User: The target is a hemerythrin-like domain-containing protein from Nitrososphaerota: MSATEILREDHLHVKRLEHIIIKCYEALYREEDVPFSDIEKITMIITEFLDAIHHAREENSYFPCVGPSGDFEADVRKFLIEHEFGRKIAVQITHHLGKWKSGEEDREPVARFLRTYAIYLMDHLSKEDKFFDEAEKALDPAEEKEMSDYFLAAKAAAQRVDELVKEIDDLETRNWYRAEH
The starting nanobody, numbered sequentially along its chain, is: QVQLVESGGGLVQAGGSLRLSCAASGRTFSIYIMGWFRQAPGKEREFVAAIFWSSGATYYADSVKGRFTISRDNAKNTVYLQMNSLKPEDTAVYYCAALAAGGILESGGGFAAYWGQGTQVTVSS

Model: All structures and binding effects described here come from prediction, not laboratory measurement.

User: Can you tell me whether the nanobody mutation Phe111→Glu improves or worsens binding?

Model: It is predicted to worsen it. In CDR3, Phe111 rests against the target's Asp51, Ala52, His55, Ala56 and Arg87, and its backbone hydrogen-bonds to Glu59. Glutamate yields no reliable pose, perhaps because a charge cannot replace the ring's nonpolar contact.

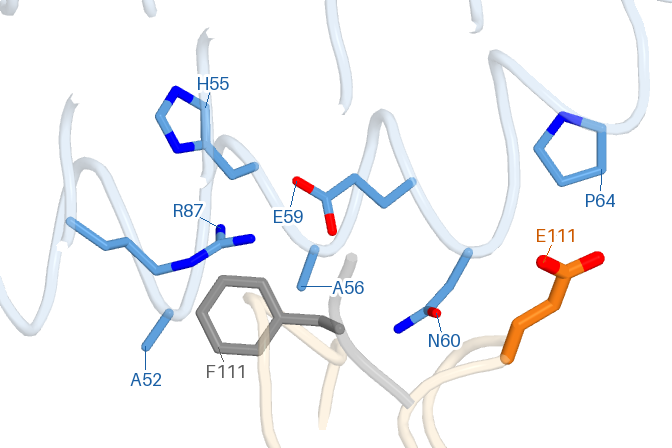
Phe111→Glu overlaid on the earlier pose near target Ala52, His55, Ala56 and Arg87, with the old side chain gray, the new orange and target residues blue. Each close-up shows one of several predicted models, with close polar atoms joined by dashes; the discussion ignores those that don't recur across predictions.

User: If the binder carried Ser55→Thr, would binding get stronger?

Model: No, it is expected to weaken sharply. This CDR2 serine hydrogen-bonds to the target's Glu48 and Arg160. Threonine keeps a hydroxyl, yet the placement becomes uncertain; its extra methyl may crowd those bonds.

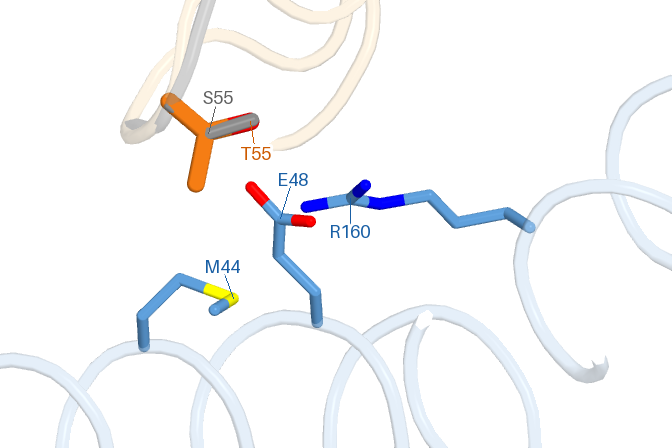
Ser55→Thr overlaid on the earlier pose near target Met44, Glu48 and Arg160.

User: How would Phe111→Lys change the interaction?

Model: It would likely weaken it, leaving no dependable pose. Both charges fare worse here, suggesting that losing the ring matters more than the sign of the charge.

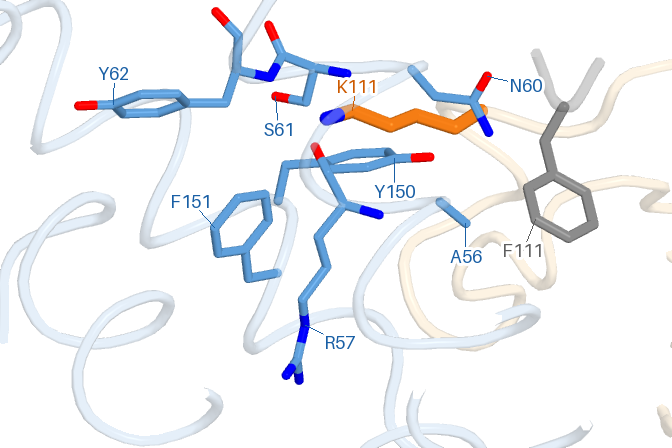
Phe111→Lys overlaid on the earlier pose near target Ala56, Arg57, Asn60 and Tyr150.

User: After Tyr59→Phe, how well does this binder bind?

Model: Probably far less well. CDR2's Tyr59 lies along the target's Ala156, Gln159, Arg160 and Glu163, hydrogen-bonding to the last two. Removing just its hydroxyl leaves the pose unresolved, so that group seems important.

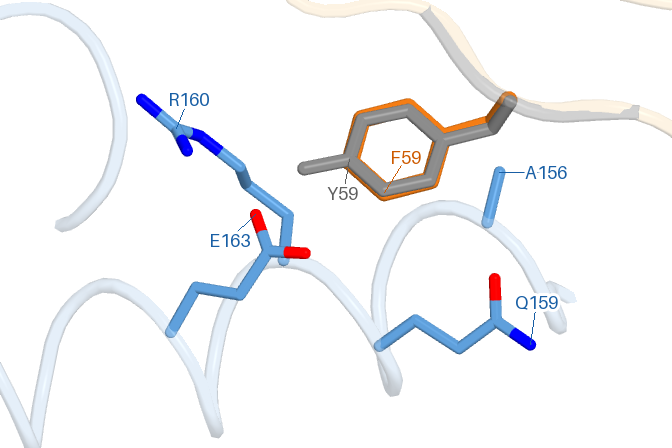
Tyr59→Phe overlaid on the earlier pose near target Ala156, Gln159, Arg160 and Glu163.

User: Is the Tyr32→Ser variant a weaker or stronger partner?

Model: Much weaker, by prediction. Tyr32 in CDR1 covers the target's Thr47, Asp51 and Ala52. Serine is presumably too short to do so, and no trustworthy pose emerges.

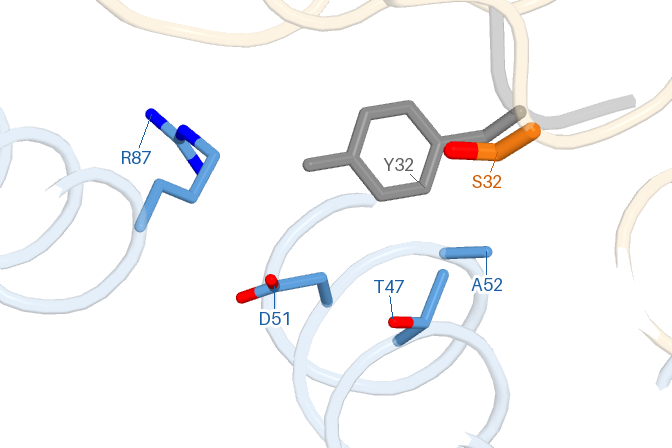
Tyr32→Ser near target Thr47, Asp51, Ala52 and Arg87.

User: Does Ala113→Tyr reduce affinity?

Model: No, it greatly raises the predicted affinity, and this variant becomes the incumbent. CDR3's Ala113 has no consistent target contact, whereas tyrosine reaches the target's Asn60. The binder's Ala101 loses contact with target Arg87. The ring may extend the interface, though that hardly explains so large a gain.

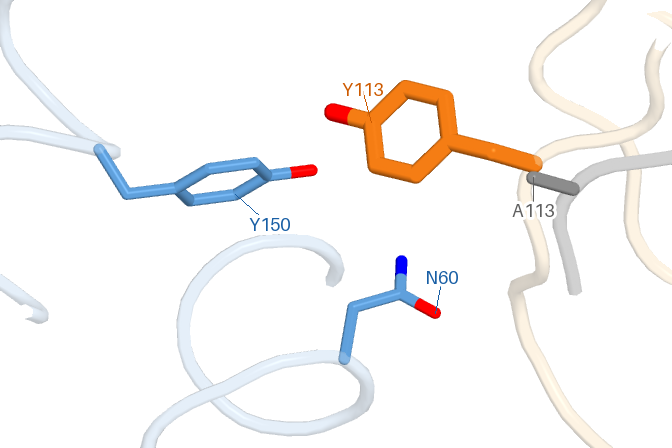
Ala113→Tyr near target Asn60 and Tyr150.

User: Does Ser54→Arg improve or worsen binding?

Model: It improves modelled binding and joins Tyr113 in the incumbent. By now, CDR2's Ser54 only grazes the target's Thr47 and Glu48. Arginine stretches along target Thr43, Met44, Thr47 and Glu48, hydrogen-bonding to both threonines and to the backbone of Glu40 and Thr43. Its length and hydrogen-bond donors seem to suit this acidic helix, outweighing a lost contact between binder Phe111 and target Glu59.

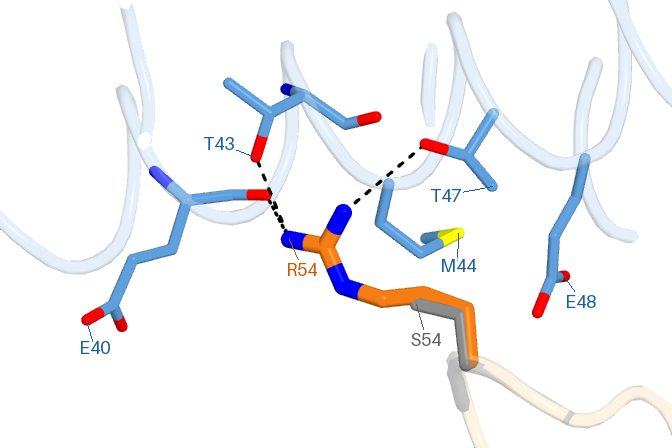
Ser54→Arg near target Glu40, Thr43, Met44, Thr47 and Glu48.

User: With Tyr32→Leu, would binding get stronger?

Model: No, it is predicted to weaken greatly. Leucine retains the target's Asp51 and Ala52 but misses Thr47. The binder's Leu99 also leaves target Ala56, while Phe111 loses Ala52 and moves its backbone hydrogen bond from Glu59 to Asn60. Taken with serine, this suggests the position needs tyrosine's reach.

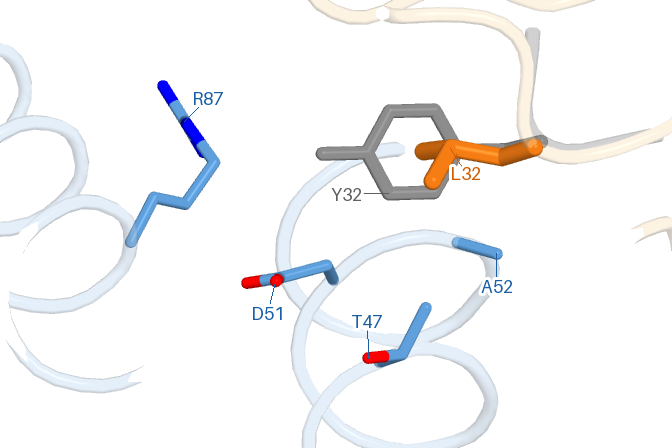
Tyr32→Leu near target Thr47, Asp51, Ala52 and Arg87.

User: How would Phe52→Trp change the interaction?

Model: It would probably weaken it. Both rings at this CDR2 position meet the target's Glu48, Ile53 and Arg160. Tryptophan's bulk may displace its neighbours, since binder Ile33 loses target Ala52 and Tyr59 loses its hydrogen bond to Arg160.

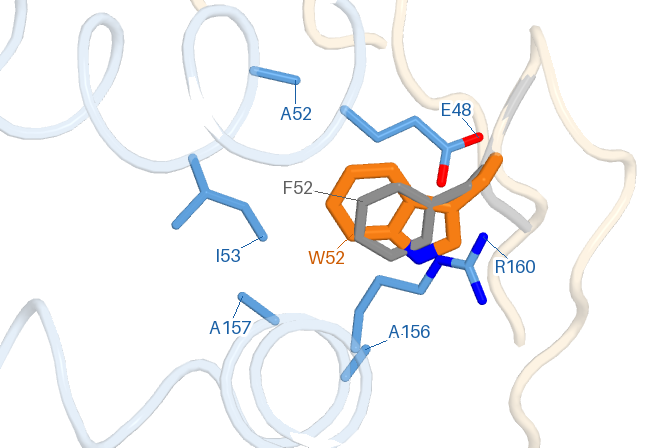
Phe52→Trp near target Glu48, Ala52, Ile53 and Arg160.

User: How well does it bind after Phe52→Gln?

Model: Probably much less well. The complex has no convincing pose, plausibly because a flexible, polar side chain cannot fill the ring's space against the target's Ile53.

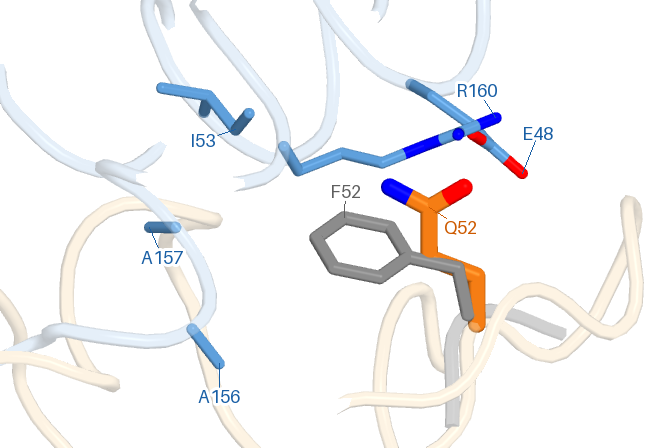
Phe52→Gln overlaid on the earlier pose near target Glu48, Ile53 and Arg160.

User: Is the Gly110→Phe variant a weaker or stronger partner?

Model: Stronger, the predictions suggest, so the incumbent now carries Phe110 too. CDR3's Gly110 merely brushes the target's Glu59; phenylalanine settles against Ala154 as the pose shifts. Binder Ser55 gains contact with target Met44, and Ala101 meets Ile53 and forms a backbone-to-backbone hydrogen bond with Ala52. Binder Ile33 loses Ala52, while hydrogen bonds from Arg54 to the Thr43 backbone and from Tyr59 to Arg160 disappear. The gain may reflect both the new nonpolar contact and the repositioning.

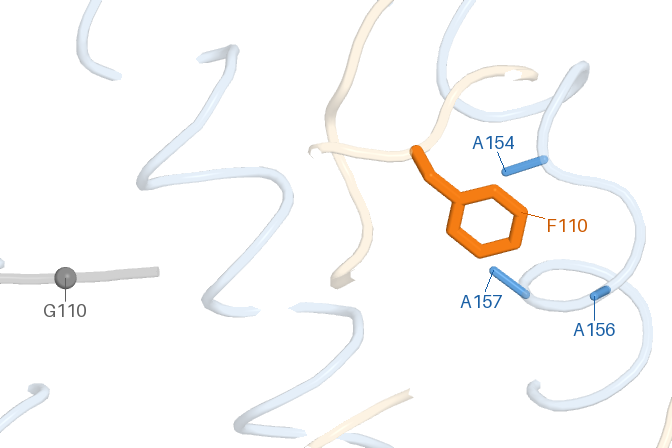
Gly110→Phe near target Ala154, Ala156 and Ala157, with the old binder overlaid on the new pose.

User: Does Leu105→Trp reduce affinity?

Model: Yes, predicted affinity falls. CDR3's Leu105 leans on the target's Tyr150. Tryptophan keeps that contact and adds Ala153, so the contacts do not explain the decline.

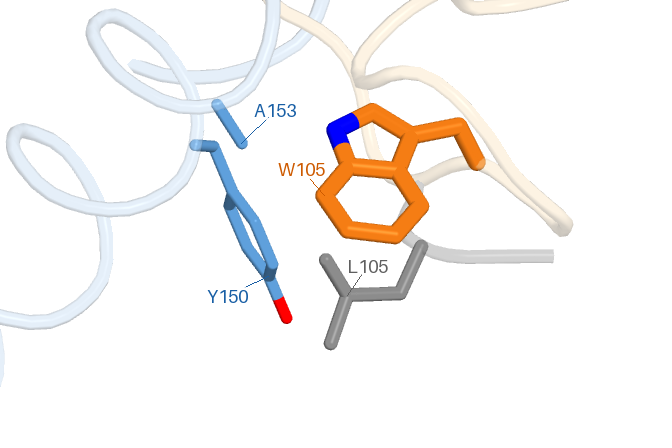
Leu105→Trp near target Tyr150 and Ala153, with the old binder overlaid on the new pose.

User: Does Ala100→Arg improve or worsen binding?

Model: It greatly worsens computed binding. CDR3's Ala100 skims the target's Ala52, Ala56 and Asn60. Arginine contacts Ala56 and forms a salt bridge with Glu59, but approaches the similarly charged Arg87. Binder Ile33 and Leu105 gain contacts, while Gly108 and Phe110 both lose target Ala154. Repulsion and loop displacement may outweigh the salt bridge.

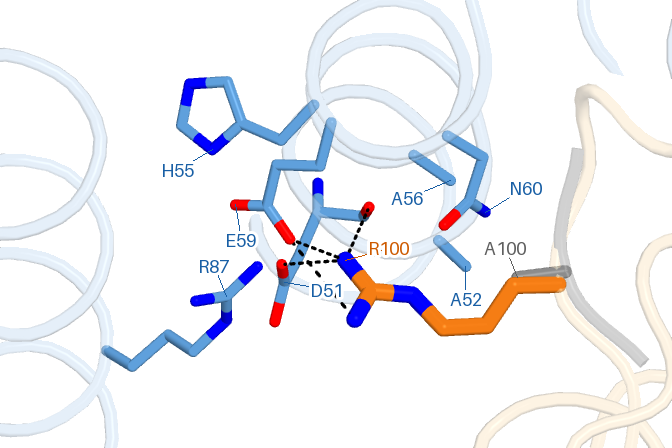
Ala100→Arg near target Ala56, Glu59 and Arg87.

User: If the binder carried Gly108→Asp, would binding get stronger?

Model: No, it is expected to weaken instead. CDR3's Gly108 forms a backbone-to-backbone hydrogen bond with the target's Ala154, whereas aspartate only grazes that region. Although binder Ile33 regains target Ala52, Ala101 loses its bond there, Leu105 leaves Tyr150 and Phe110 leaves Ala154. Glycine may permit a loop shape that aspartate disturbs.

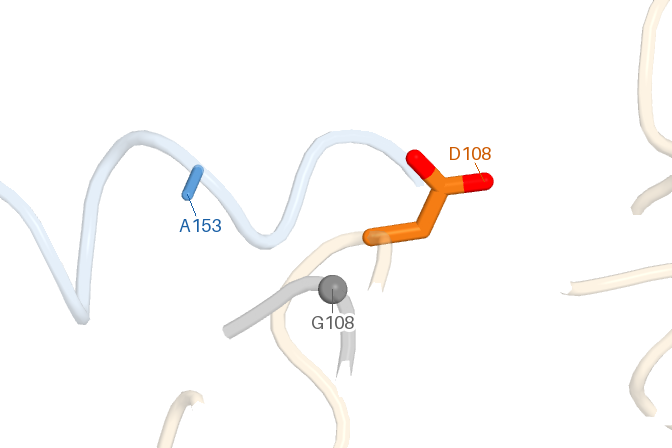
Gly108→Asp near target Ala153.

User: How would Phe52→Leu change the interaction?

Model: It would likely weaken it considerably. The binder adopts a different pose, with leucine making no lasting target contact. Given the tryptophan and glutamine trials, the site beside the target's Glu48, Ile53 and Arg160 seems to want phenylalanine's size and flat shape.

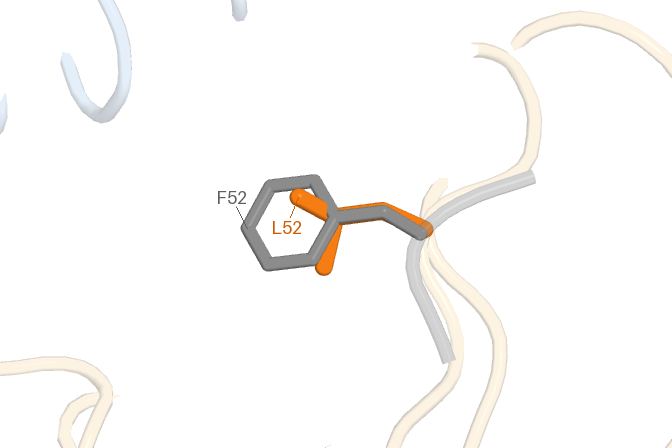
Phe52→Leu, with the old binder overlaid on the new pose and no target residue near enough to draw.

User: After Tyr113→Arg, how well does it bind?

Model: Probably far less well. Tyr113 now only brushes the target's Asn60, and arginine holds no stable contact. Binder Arg54 regains its bond to the Thr43 backbone, but Ala101 loses target Ala52 and Ile53, and Gly108 loses its bond to Ala154. Since tyrosine also outperforms alanine, it may help by supporting CDR3's shape.

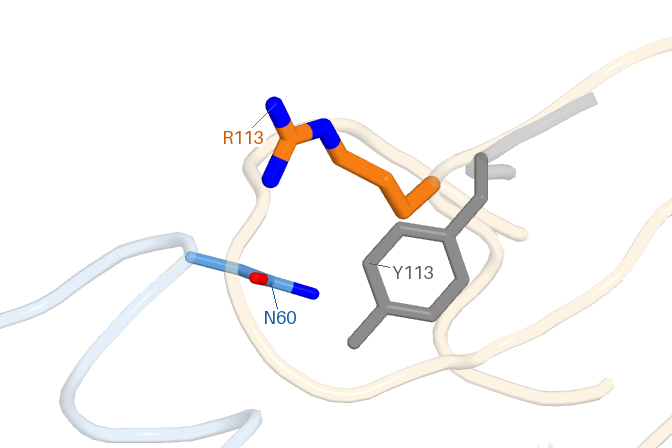
Tyr113→Arg near target Asn60.

User: Which design is best overall?

Model: The incumbent carrying Ala113→Tyr, Ser54→Arg and Gly110→Phe. It is predicted to bind far better than the starting nanobody, with a confidently modelled interface.

Its sequence is: QVQLVESGGGLVQAGGSLRLSCAASGRTFSIYIMGWFRQAPGKEREFVAAIFWRSGATYYADSVKGRFTISRDNAKNTVYLQMNSLKPEDTAVYYCAALAAGGILESGGFFAYYWGQGTQVTVSS

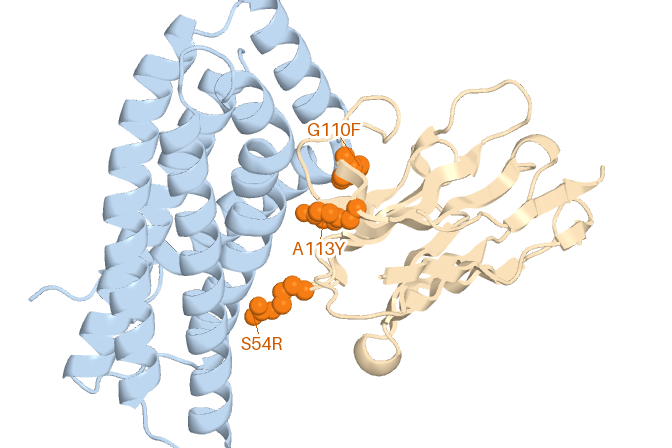
The whole final complex, with the target pale blue, the binder pale orange and side chains differing from the start as orange spheres.

User: What does this target want from a binder?

Model: The predictions favor aromatic rings supported by well-placed hydrogen bonds. In CDR1, Tyr32 covers the target's Asp51 and Ala52 and now hydrogen-bonds to Arg87. In CDR2, they favor Phe52 against target Ile53, a long Arg54 reaching Glu40 and Thr43, a small Ser55 bonding to Glu48 and Arg160, and Tyr59 with its hydroxyl available to Glu163.

In CDR3, they favor Gly108 and Phe110 at the target's Ala154, Leu105 against Tyr150, and Tyr113, possibly for loop support. Binder Ala101 adds backbone bonds to target Ala52 and Asn60. Phe111 ends up against Asn60, though its charged replacements are tested only in the starting design.

They disfavor shrinking the rings at binder positions 32 and 52, tryptophan at 52 or 105, and charges at 100, 108, 111 or 113. Even Ser55→Thr and Tyr59→Phe carry large predicted costs, and an added contact may not pay if it disturbs existing ones.